Substitutions in an antibody Fv directed against Caenorhabditis elegans thymidylate kinase

An aspartate in an acidic surface loop marked the site studied on thymidylate kinase (dtmk-1) of Caenorhabditis elegans, a site that extended across a neighbouring strand to a helix. All structures were modelled, and every statement about binding rested on a prediction of the interface rather than a measurement.

Target sequence: MATDQKRGLLIVFEGLDRSGKSTQAKRLVESINKKSTESGDASSSPSAVLQAFPDRSSSIGKLIDQYLRKEIDMDEHALHLLFSADRFSKNQMIRDNIAKGIDVICDRYCYSGVAYSLAKGLPEQWVRSSDVGLPKPDAVLFFDVSPEVAAQRGGFGEERLETATIQQKVAAVMPTLRDDAYWKTVNADGDLDSVEKNVFRIYENLDREKPFESLEKI

Starting Fv: VH: QITLKESGPTLVKPTQTLTLTCTVSGFSLSSYGVHWIRQPPGKALEWLGVIYSGGSTDYNAAFMSRLTITKDNSKNQVVLTMNNMDPVDTATYYCARKGYYGWGSYFDYWGQGTLVTVSS VL: DIQMTQSPSSLSASVGDRVTITCKASQDIYDYVAWYQQKPGKAPKLLIYYASNLETGVPDRFSGSGYGTDFTFTISSLQPEDIATYFCQQYDNYPLTFGQGTKLEIK

Modelled complex:
């Protein structure tokens, strides 16, 4: 038992803009890799990797980036499919890392894709179908902020999907995607260090013994 | 106002099947999982199982051979079914809502409980 | 299964006294502990979660502390309405388990 190779975890960070999730995703990856080095595990590969979606460095992601920077317009159905295609372009990389025992920490995933497209009024069944077959997360950490703290953090959005109107609609949709069997709500009202401690606590308690699965429904 | 309320028979004979219904209000079963917990008279609480908001379940291994939890989101109802009841199963049965933050299964709202007596 | 050993099993104290109740877990459960108050014939009421966080609406005379295996629940100044049984719960791993409780009486 103690010598069995354990698979990696797929951990997804979701939340509204200004929730601190991206910072916390980076911190978690750094903490996992630091702890692995300190425990004396001799490996040439990292114990965790960060994957942001959209991946703005990829061919698909560069096109999405142009849309988000207001450099181009595109049909909302086409945009939705490009976000989904961006995720599928990393499907094998995610599966390969998990099989090697490497944790994959995603900054956004299909839940963002669904929530934003539903917020724009696209048909629900169509929107929910495009990501079926992606790897199922072992956990979704959803970063929730109180209205009081969010008001203090308020910011002016520079990109197309960063307006208060869109964020409000996304906030209304996200709870409909929740499944508390694997969604973990993170109280993001605290300072960065206290939230980081809570995030790491959730990470340590995840079960690696369950089979790695694909999404069947969203 | 968030509420949970247990309903069902208060007297069951040995070997019979117990069916209890938890009716919820003030929150959606599509958003929160619901747990069943029992308390034998004068004894500690015993966790029985959970049905999550997505519909999957986890059961206490000590009871899983005779325990089923189901739900109907549109009726706001969670149903506990426990087969082959025995006098040692006499207890107050509660349903409770899992707290919102973290993965932790601590219970922020409880039903009032229903005493189920198992005797011939 | 994770055992939660609670002490004392019963306790008598006067109004205004400081009351301390402990729970010990059979293994490291970090801070995944909740504390409940249960009055006779009533459902448990959540007081404390994650070992030390006070639930909304709970008076600040209640507090909790601990990490790892040893956990403490304190009432800083006992009030007449605090007559109840108090117990801890771990939620680090299934099955969820509870302490057997401390019956608190006022002299």
């Amino acid at each position: 038992m103690a010598t069995d190779q354990k698979r990696g975890l797929l951990i997804v960070f979701e939340g509204l803009d200004r929730s601190g999730k991206s910072t916390q995703a980076k911190r978690l990856v750094e903490s996992i890799n630091k702890k692995s080095t300190e425990s004396g595990d001799a490996s040439s590969s990292p114990s965790a990797v960060l994957q942001a979606f959209p991946d703005r460095s990829s061919s698909i992601g560069k096109l999405i980036d142009q849309y988000l920077r207001k450099e181009i317009d595109m049909d909302e159905h086409a945009l939705h499919l490009l976000f989904s295609a961006d995720r599928f372009s990393k499907n094998q990389m995610i599966r390969d890392n998990i099989a090697k025992g490497i944790d994959v920490i995603c900054d956004r995933y299909c839940y963002s894709g669904v929530a934003y497209s539903l917020a724009k009024g696209l048909p629900e069944q169509w929107v929910r179908s495009s990501d079926v077959g992606l790897p199922k997360p072992d956990a979704v950490l959803f970063f929730d902020v109180s209205p009081e703290v969010a008001a203090q953090r308020g910011g002016f959005g520079e990109e197309r999907l960063e307006t208060a109107t869109i964020q409000q609609k996304v906030a209304a949709v996200m709870p409909t995607l929740r499944d508390d069997a694997y969604w973990k709500t993170v109280n993001a009202d605290g300072d960065l260090d206290s939230v980081e401690k809570n995030v790491f606590r959730i990470y340590e308690n995840l079960d690696r013994e369950k089979p790695f699965e694909s999404l069947e429904k969203i | 106002q968030i509420t949970l309320k247990e309903s069902g028979p208060t007297l069951v004979k040995p070997t019979q099947t117990l069916t209890l219904t938890c009716t919820v209000s003030g929150f959606s079963l599509s958003s929160y999982g619901v747990h069943w917990i029992r308390q034998p008279p004068g004894k500690a609480l015993e966790w029985l199982g959970v049905i999550y908001s997505g519909g999957s379940t986890d059961y206490n291994a000590a009871f899983m051979s005779r325990l089923t939890i189901t739900k109907d989101n549109s009726k706001n109802q969670v149903v506990l079914t426990m087969n082959n009841m025995d006098p040692v199963d006499t207890a107050t049965y509660y349903c409770a809502r899992k707290g919102y933050y973290g993965w932790g299964s601590y219970f922020d709202y409880w039903g009032q409980g229903t005493l189920v007596t198992v005797s011939s | 299964d994770i055992q939660m050993t609670q002490s004392p099993s019963s306790l008598s104290a006067s109004v205004g006294d400081r009351v301390t109740i402990t729970c010990k877990a059979s293994q490291d459960i970090y801070d995944y502990v909740a504390w409940y108050q249960q009055k006779p014939g009533k459902a448990p009421k959540l007081l404390i979660y994650y070992a030390s966080n006070l639930e909304t609406g709970v008076p600040d005379r209640f507090s909790g502390s601990g990490y790892g295996t040893d956990f403490t629940f304190t009432i800083s100044s006992l009030q007449p309405e605090d007559i109840a049984t108090y117990f801890c719960q771990q939620y680090d791993n299934y099955p969820l388990t509870f302490g057997q409780g401390t019956k608190l009486e006022i002299k």

Antibody residues carry the prefix H: (heavy) or L: (light) and are numbered sequentially along each chain, while target residues have no prefix. In the starting model, H:G33, H:Y52 and H:S53 gathered around that aspartate, D180, and the backbones of H:S31 and H:G54 hydrogen-bonded to R178 and D179, respectively. CDR-H3 lay against the strand around T185, and L:D31 formed a salt bridge with R201. Each step was made on, and compared with, the best design so far, called the template.

In step 1, H:Y106H ranked lower. This CDR-H3 tyrosine had made no stable target contact, yet the histidine variant could not be placed reliably on the kinase. The larger ring may have supported the loop from within.

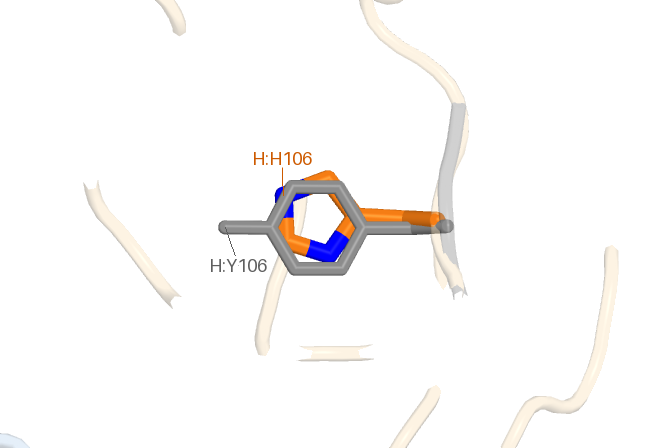
H:Y106H, with the old side chain in gray and the new in orange; target residues, blue in close-ups, were too distant to be drawn here. These views use one predicted model apiece and draw its polar contacts as dashes; the description keeps to bonds found in a majority of the models.

Step 2 introduced H:S31T, and predicted affinity decreased. The CDR-H1 serine had bonded to R178 through its backbone. Threonine adds only a methyl group, but the resulting pose was too uncertain to show what became of that bond.

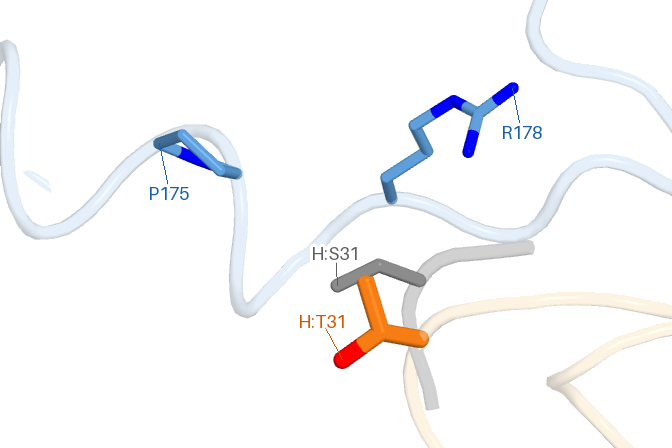
H:S31T beside target P175 and R178.

The pair L:Y50D+L:T56R, in step 3, left the ranking essentially unchanged, and the template was retained. Neither CDR-L2 position engaged the target before or after. Elsewhere, H:Y100 exchanged its packing against R178 for packing against D144 and gained a backbone hydrogen bond to T185.

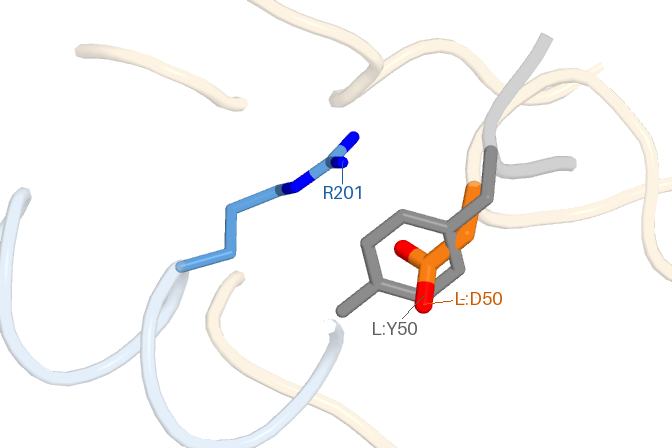
L:Y50D with target R201.

With H:S30R, step 4 ranked about level with the template and was not carried forward. The CDR-H1 serine had only grazed R178, and the arginine variant gave no dependable pose from which to read new contacts.

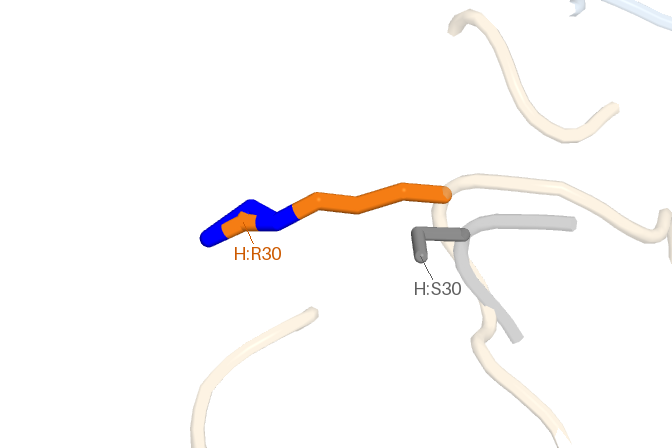
H:S30R, with no target residue near enough to be drawn.

Step 5 made L:Y50D alone, which ranked higher and became the template. The position still lacked a steady target contact, but H:Y100 again gained its backbone bond to T185, this time without leaving R178. An acidic side chain may have suited the neighbourhood of the positively charged R201. Comparison with step 3 suggested that L:T56R had cancelled the benefit.

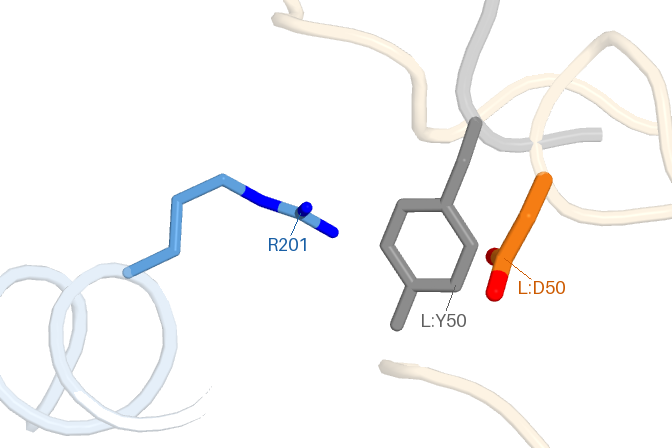
L:Y50D shown with target R201.

In step 6, H:S31T was made on the new template and was predicted to bind more tightly, so it was kept. The serine had by then hydrogen-bonded to the P175 backbone as well as to R178, whereas threonine retained only the R178 bond. The contacts therefore did not explain the gain, and the contrast with step 2 suggested a dependence on the surrounding sequence.

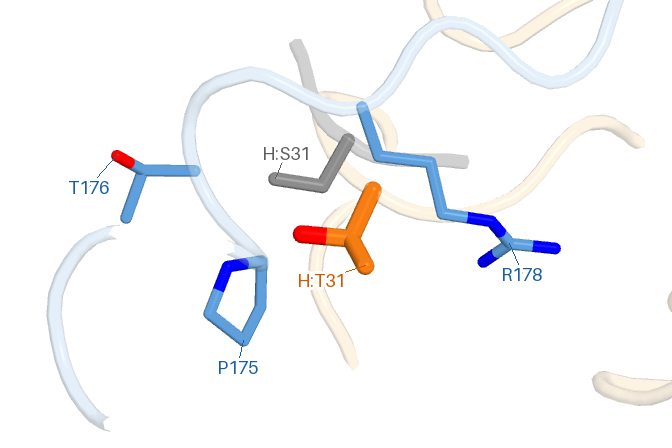
H:S31T with target P175, T176 and R178.

Step 7, H:T31S+L:N53Y, probably ranked lower and was set aside. The restored serine lost the R178 bond and merely brushed the target, while the CDR-L2 position remained out of contact. H:Y32 replaced H:Y100 against R178, H:Y100 bonded to D144, and H:W103 reached A139. These added contacts brought no evident advantage.

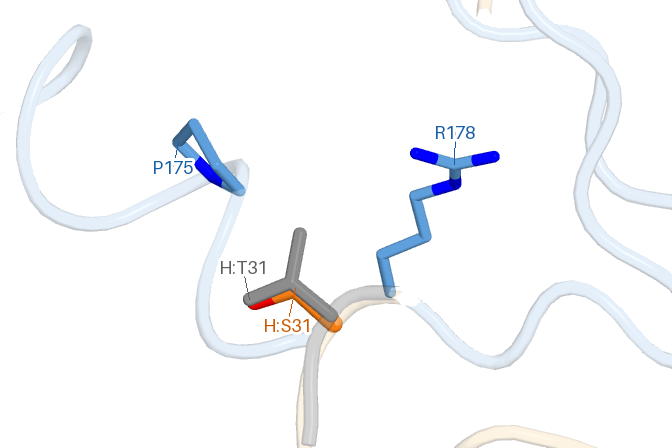
H:T31S beside target P175 and R178.

Under H:T31Y, in step 8, predicted affinity decreased sharply. The pose in which threonine had bonded to R178 gave way to an unreliable one. An aromatic ring was plausibly too bulky for a position whose backbone lay so close to the target loop.

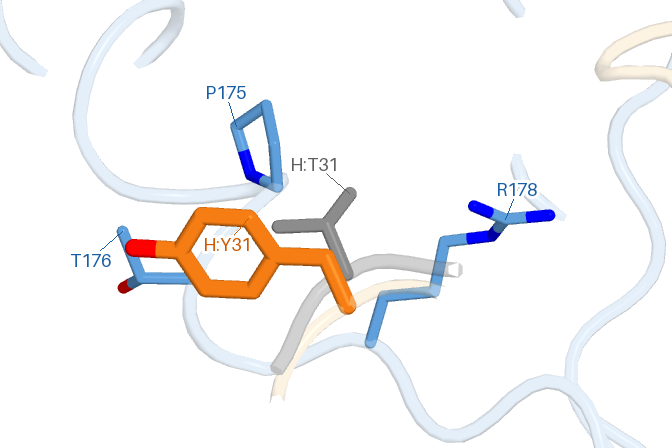
H:T31Y with target P175, T176 and R178.

Step 9 combined H:T31S+L:L96W, ranked higher and supplied the next template. Position H:31 kept its backbone bond to R178, and neither side chain at L:96, in CDR-L3, steadily touched the target. Because this design differed from the already surpassed step 5 template only by the tryptophan, the gain pointed to L:W96. Its ring may have filled space between the variable domains and steadied the binding loops.

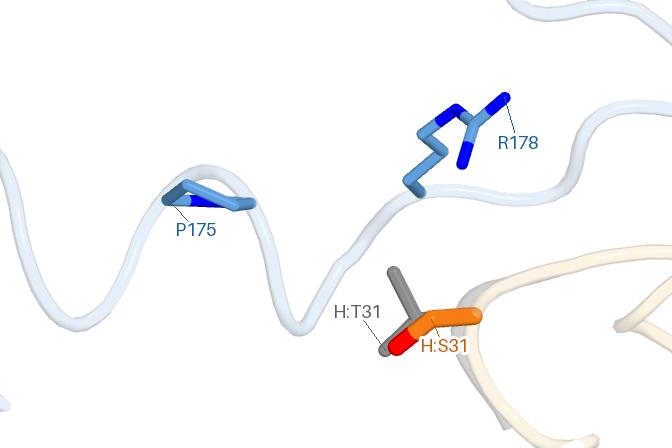
H:T31S shown with target P175 and R178.

In step 10, L:D28R+L:W96L was predicted to bind far more weakly. Neither position had held the target directly, and the variant had no trustworthy placement. Loss of the tryptophan, the charge reversal in CDR-L1, or both could have been responsible.

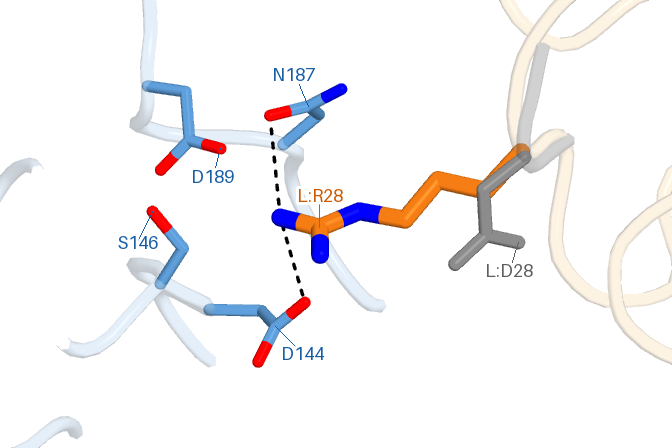
L:D28R in overlaid models, with target D144, S146, N187 and D189.

Step 11, H:S28T+L:W96L, ranked lower. Both positions stayed out of steady contact, but H:Y101 lost its packing against V186, while the H:G54 backbone gained a bond to K217. The result was consistent with a supporting role for L:W96, although the CDR-H1 substitution was not tested separately.

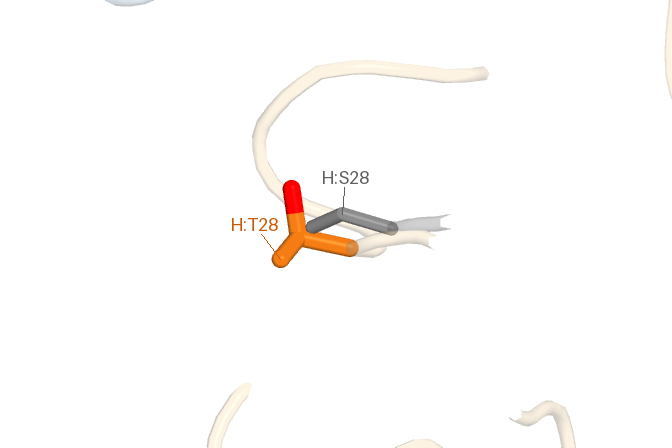
H:S28T, with no target residue within drawing range.

With H:S31T+H:H35N, in step 12, predicted affinity increased, and both substitutions entered the template. Threonine preserved the backbone bond to R178, and position H:35, at the end of CDR-H1, remained without a target contact. H:K98 newly packed against D180. The smaller asparagine may have made room for that lysine, but the credit could not be divided.

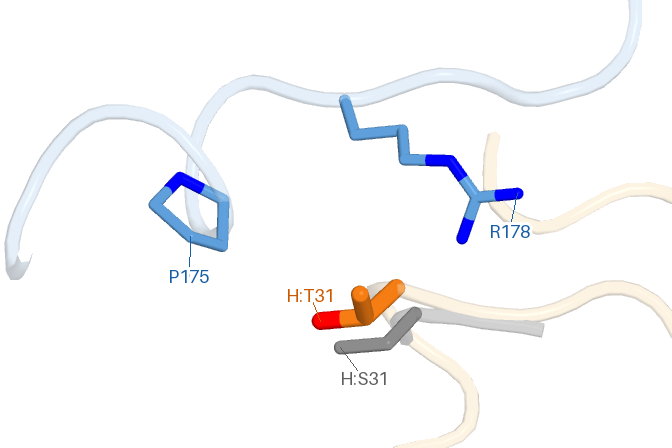
H:S31T next to target P175 and R178.

Step 13 introduced H:G54N+H:G102D and ranked far lower. The CDR-H2 glycine had bonded through its backbone to D179, and the CDR-H3 glycine had paired main chain to main chain with T185. No reliable complex emerged after their replacement. Such close approaches probably left little room for side chains, though either substitution could have caused the loss.

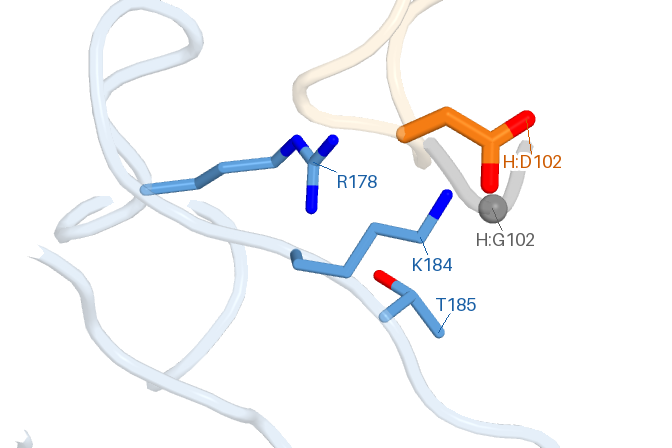
H:G102D in overlaid models, with target R178, K184 and T185.

For H:G102Y+L:Y32I, in step 14, predicted affinity decreased greatly. L:Y32, in CDR-L1, had by then only skimmed R201, I202 and N205, whereas H:G102 had held the main-chain bond to T185. The new placement was uncertain. Crowding at the strand seemed the likelier cause, but the glycine substitution was again not isolated.

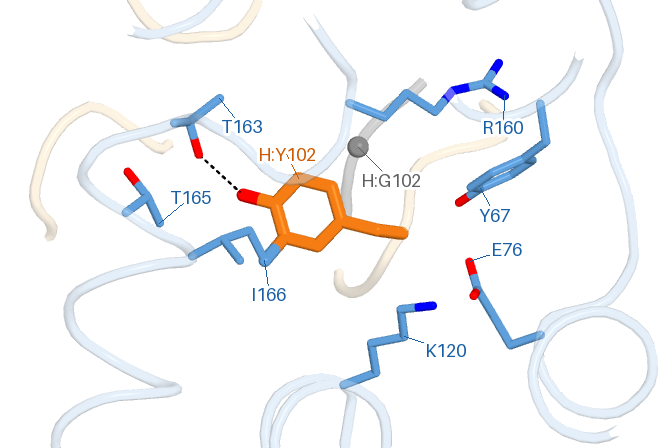
H:G102Y in overlaid models, with target residues including R160, T163, T165 and I166.

In step 15, H:S105D+L:Y91H was predicted to bind more tightly and became the template. These CDR-H3 and CDR-L3 positions made no lasting target contact in either form. The only new feature was the approach of H:K98 to the like-charged R178, which would ordinarily be unfavourable, so the contacts left the gain unexplained.

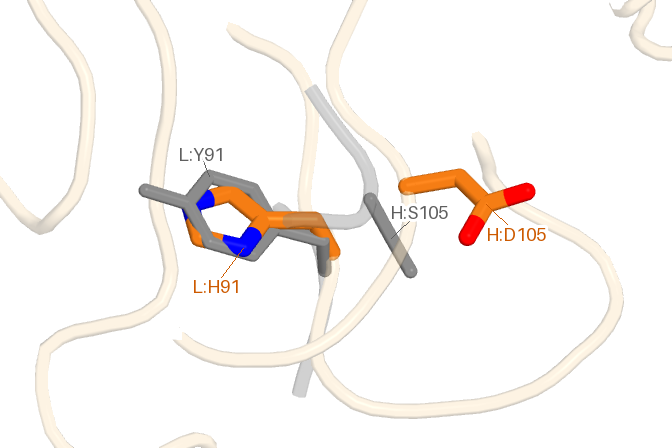
H:S105D+L:Y91H, with no target residue close enough to appear.

Step 16, H:K98D, ranked far lower. The lysine at the base of CDR-H3 had lain near R178 while packing against D180, and the aspartate variant could not be positioned with confidence. Any relief of repulsion from R178 was presumably outweighed by losing that packing and placing a negative charge near D180.

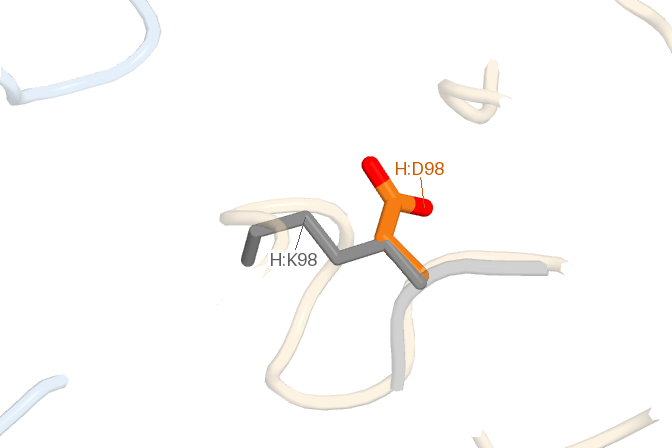
H:K98D in overlaid models, with no target residue near enough to be shown.

The best design was thus the template from step 15, which ranked far higher than the starting Fv and had a confidently predicted interface. It carried H:S31T+H:H35N+H:S105D+L:Y50D+L:Y91H+L:L96W.

Final Fv: VH: QITLKESGPTLVKPTQTLTLTCTVSGFSLSTYGVNWIRQPPGKALEWLGVIYSGGSTDYNAAFMSRLTITKDNSKNQVVLTMNNMDPVDTATYYCARKGYYGWGDYFDYWGQGTLVTVSS VL: DIQMTQSPSSLSASVGDRVTITCKASQDIYDYVAWYQQKPGKAPKLLIYDASNLETGVPDRFSGSGYGTDFTFTISSLQPEDIATYFCQQHDNYPWTFGQGTKLEIK

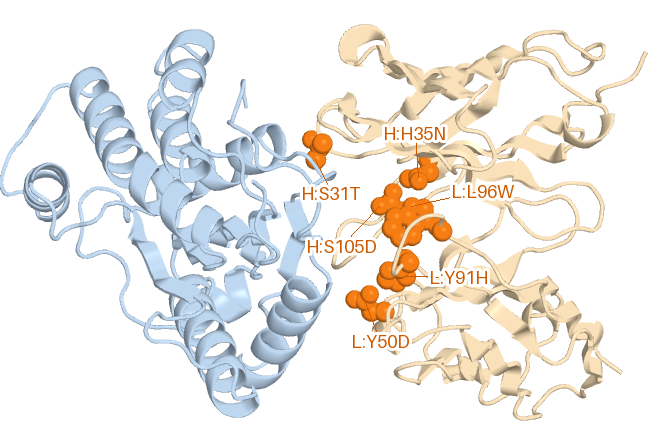
The whole final complex, with the target in pale blue, the Fv in pale orange and side chains differing from the start as orange spheres.

Overall, the predictions favoured small residues that brought the antibody backbone close to the R178–D180 loop. H:T31, H:G33, H:S53 and H:G54 supplied hydrogen bonds there, with H:T31 also reaching P175 in the final model, while H:Y52 and the long, basic H:K98 packed against D180. Along the strand, they favoured a glycine flanked by aromatic rings: H:G102 paired with T185, H:Y100 covered R178 and T185, H:Y101 bonded to D144 and lay over T185–N187, and H:W103 rested against K184, I202, N205 and L206. At the helix, L:D31 paired its charge with R201, the framework residue L:Y67 packed against the same arginine, and L:D92 hydrogen-bonded to N205. Several of these positions were never varied, so their importance was inferred from the model alone.

Behind the contact surface, the predictions favoured aspartate at L:50 and tryptophan at L:96, while H:N35, H:D105 and L:H91 were supported only as members of pairs. Position H:31 accepted serine or threonine, depending on context. The predictions disfavoured an aromatic ring at H:31, an acid at H:98, histidine at H:106, and every combination tried that replaced H:G54 or H:G102 or removed L:W96.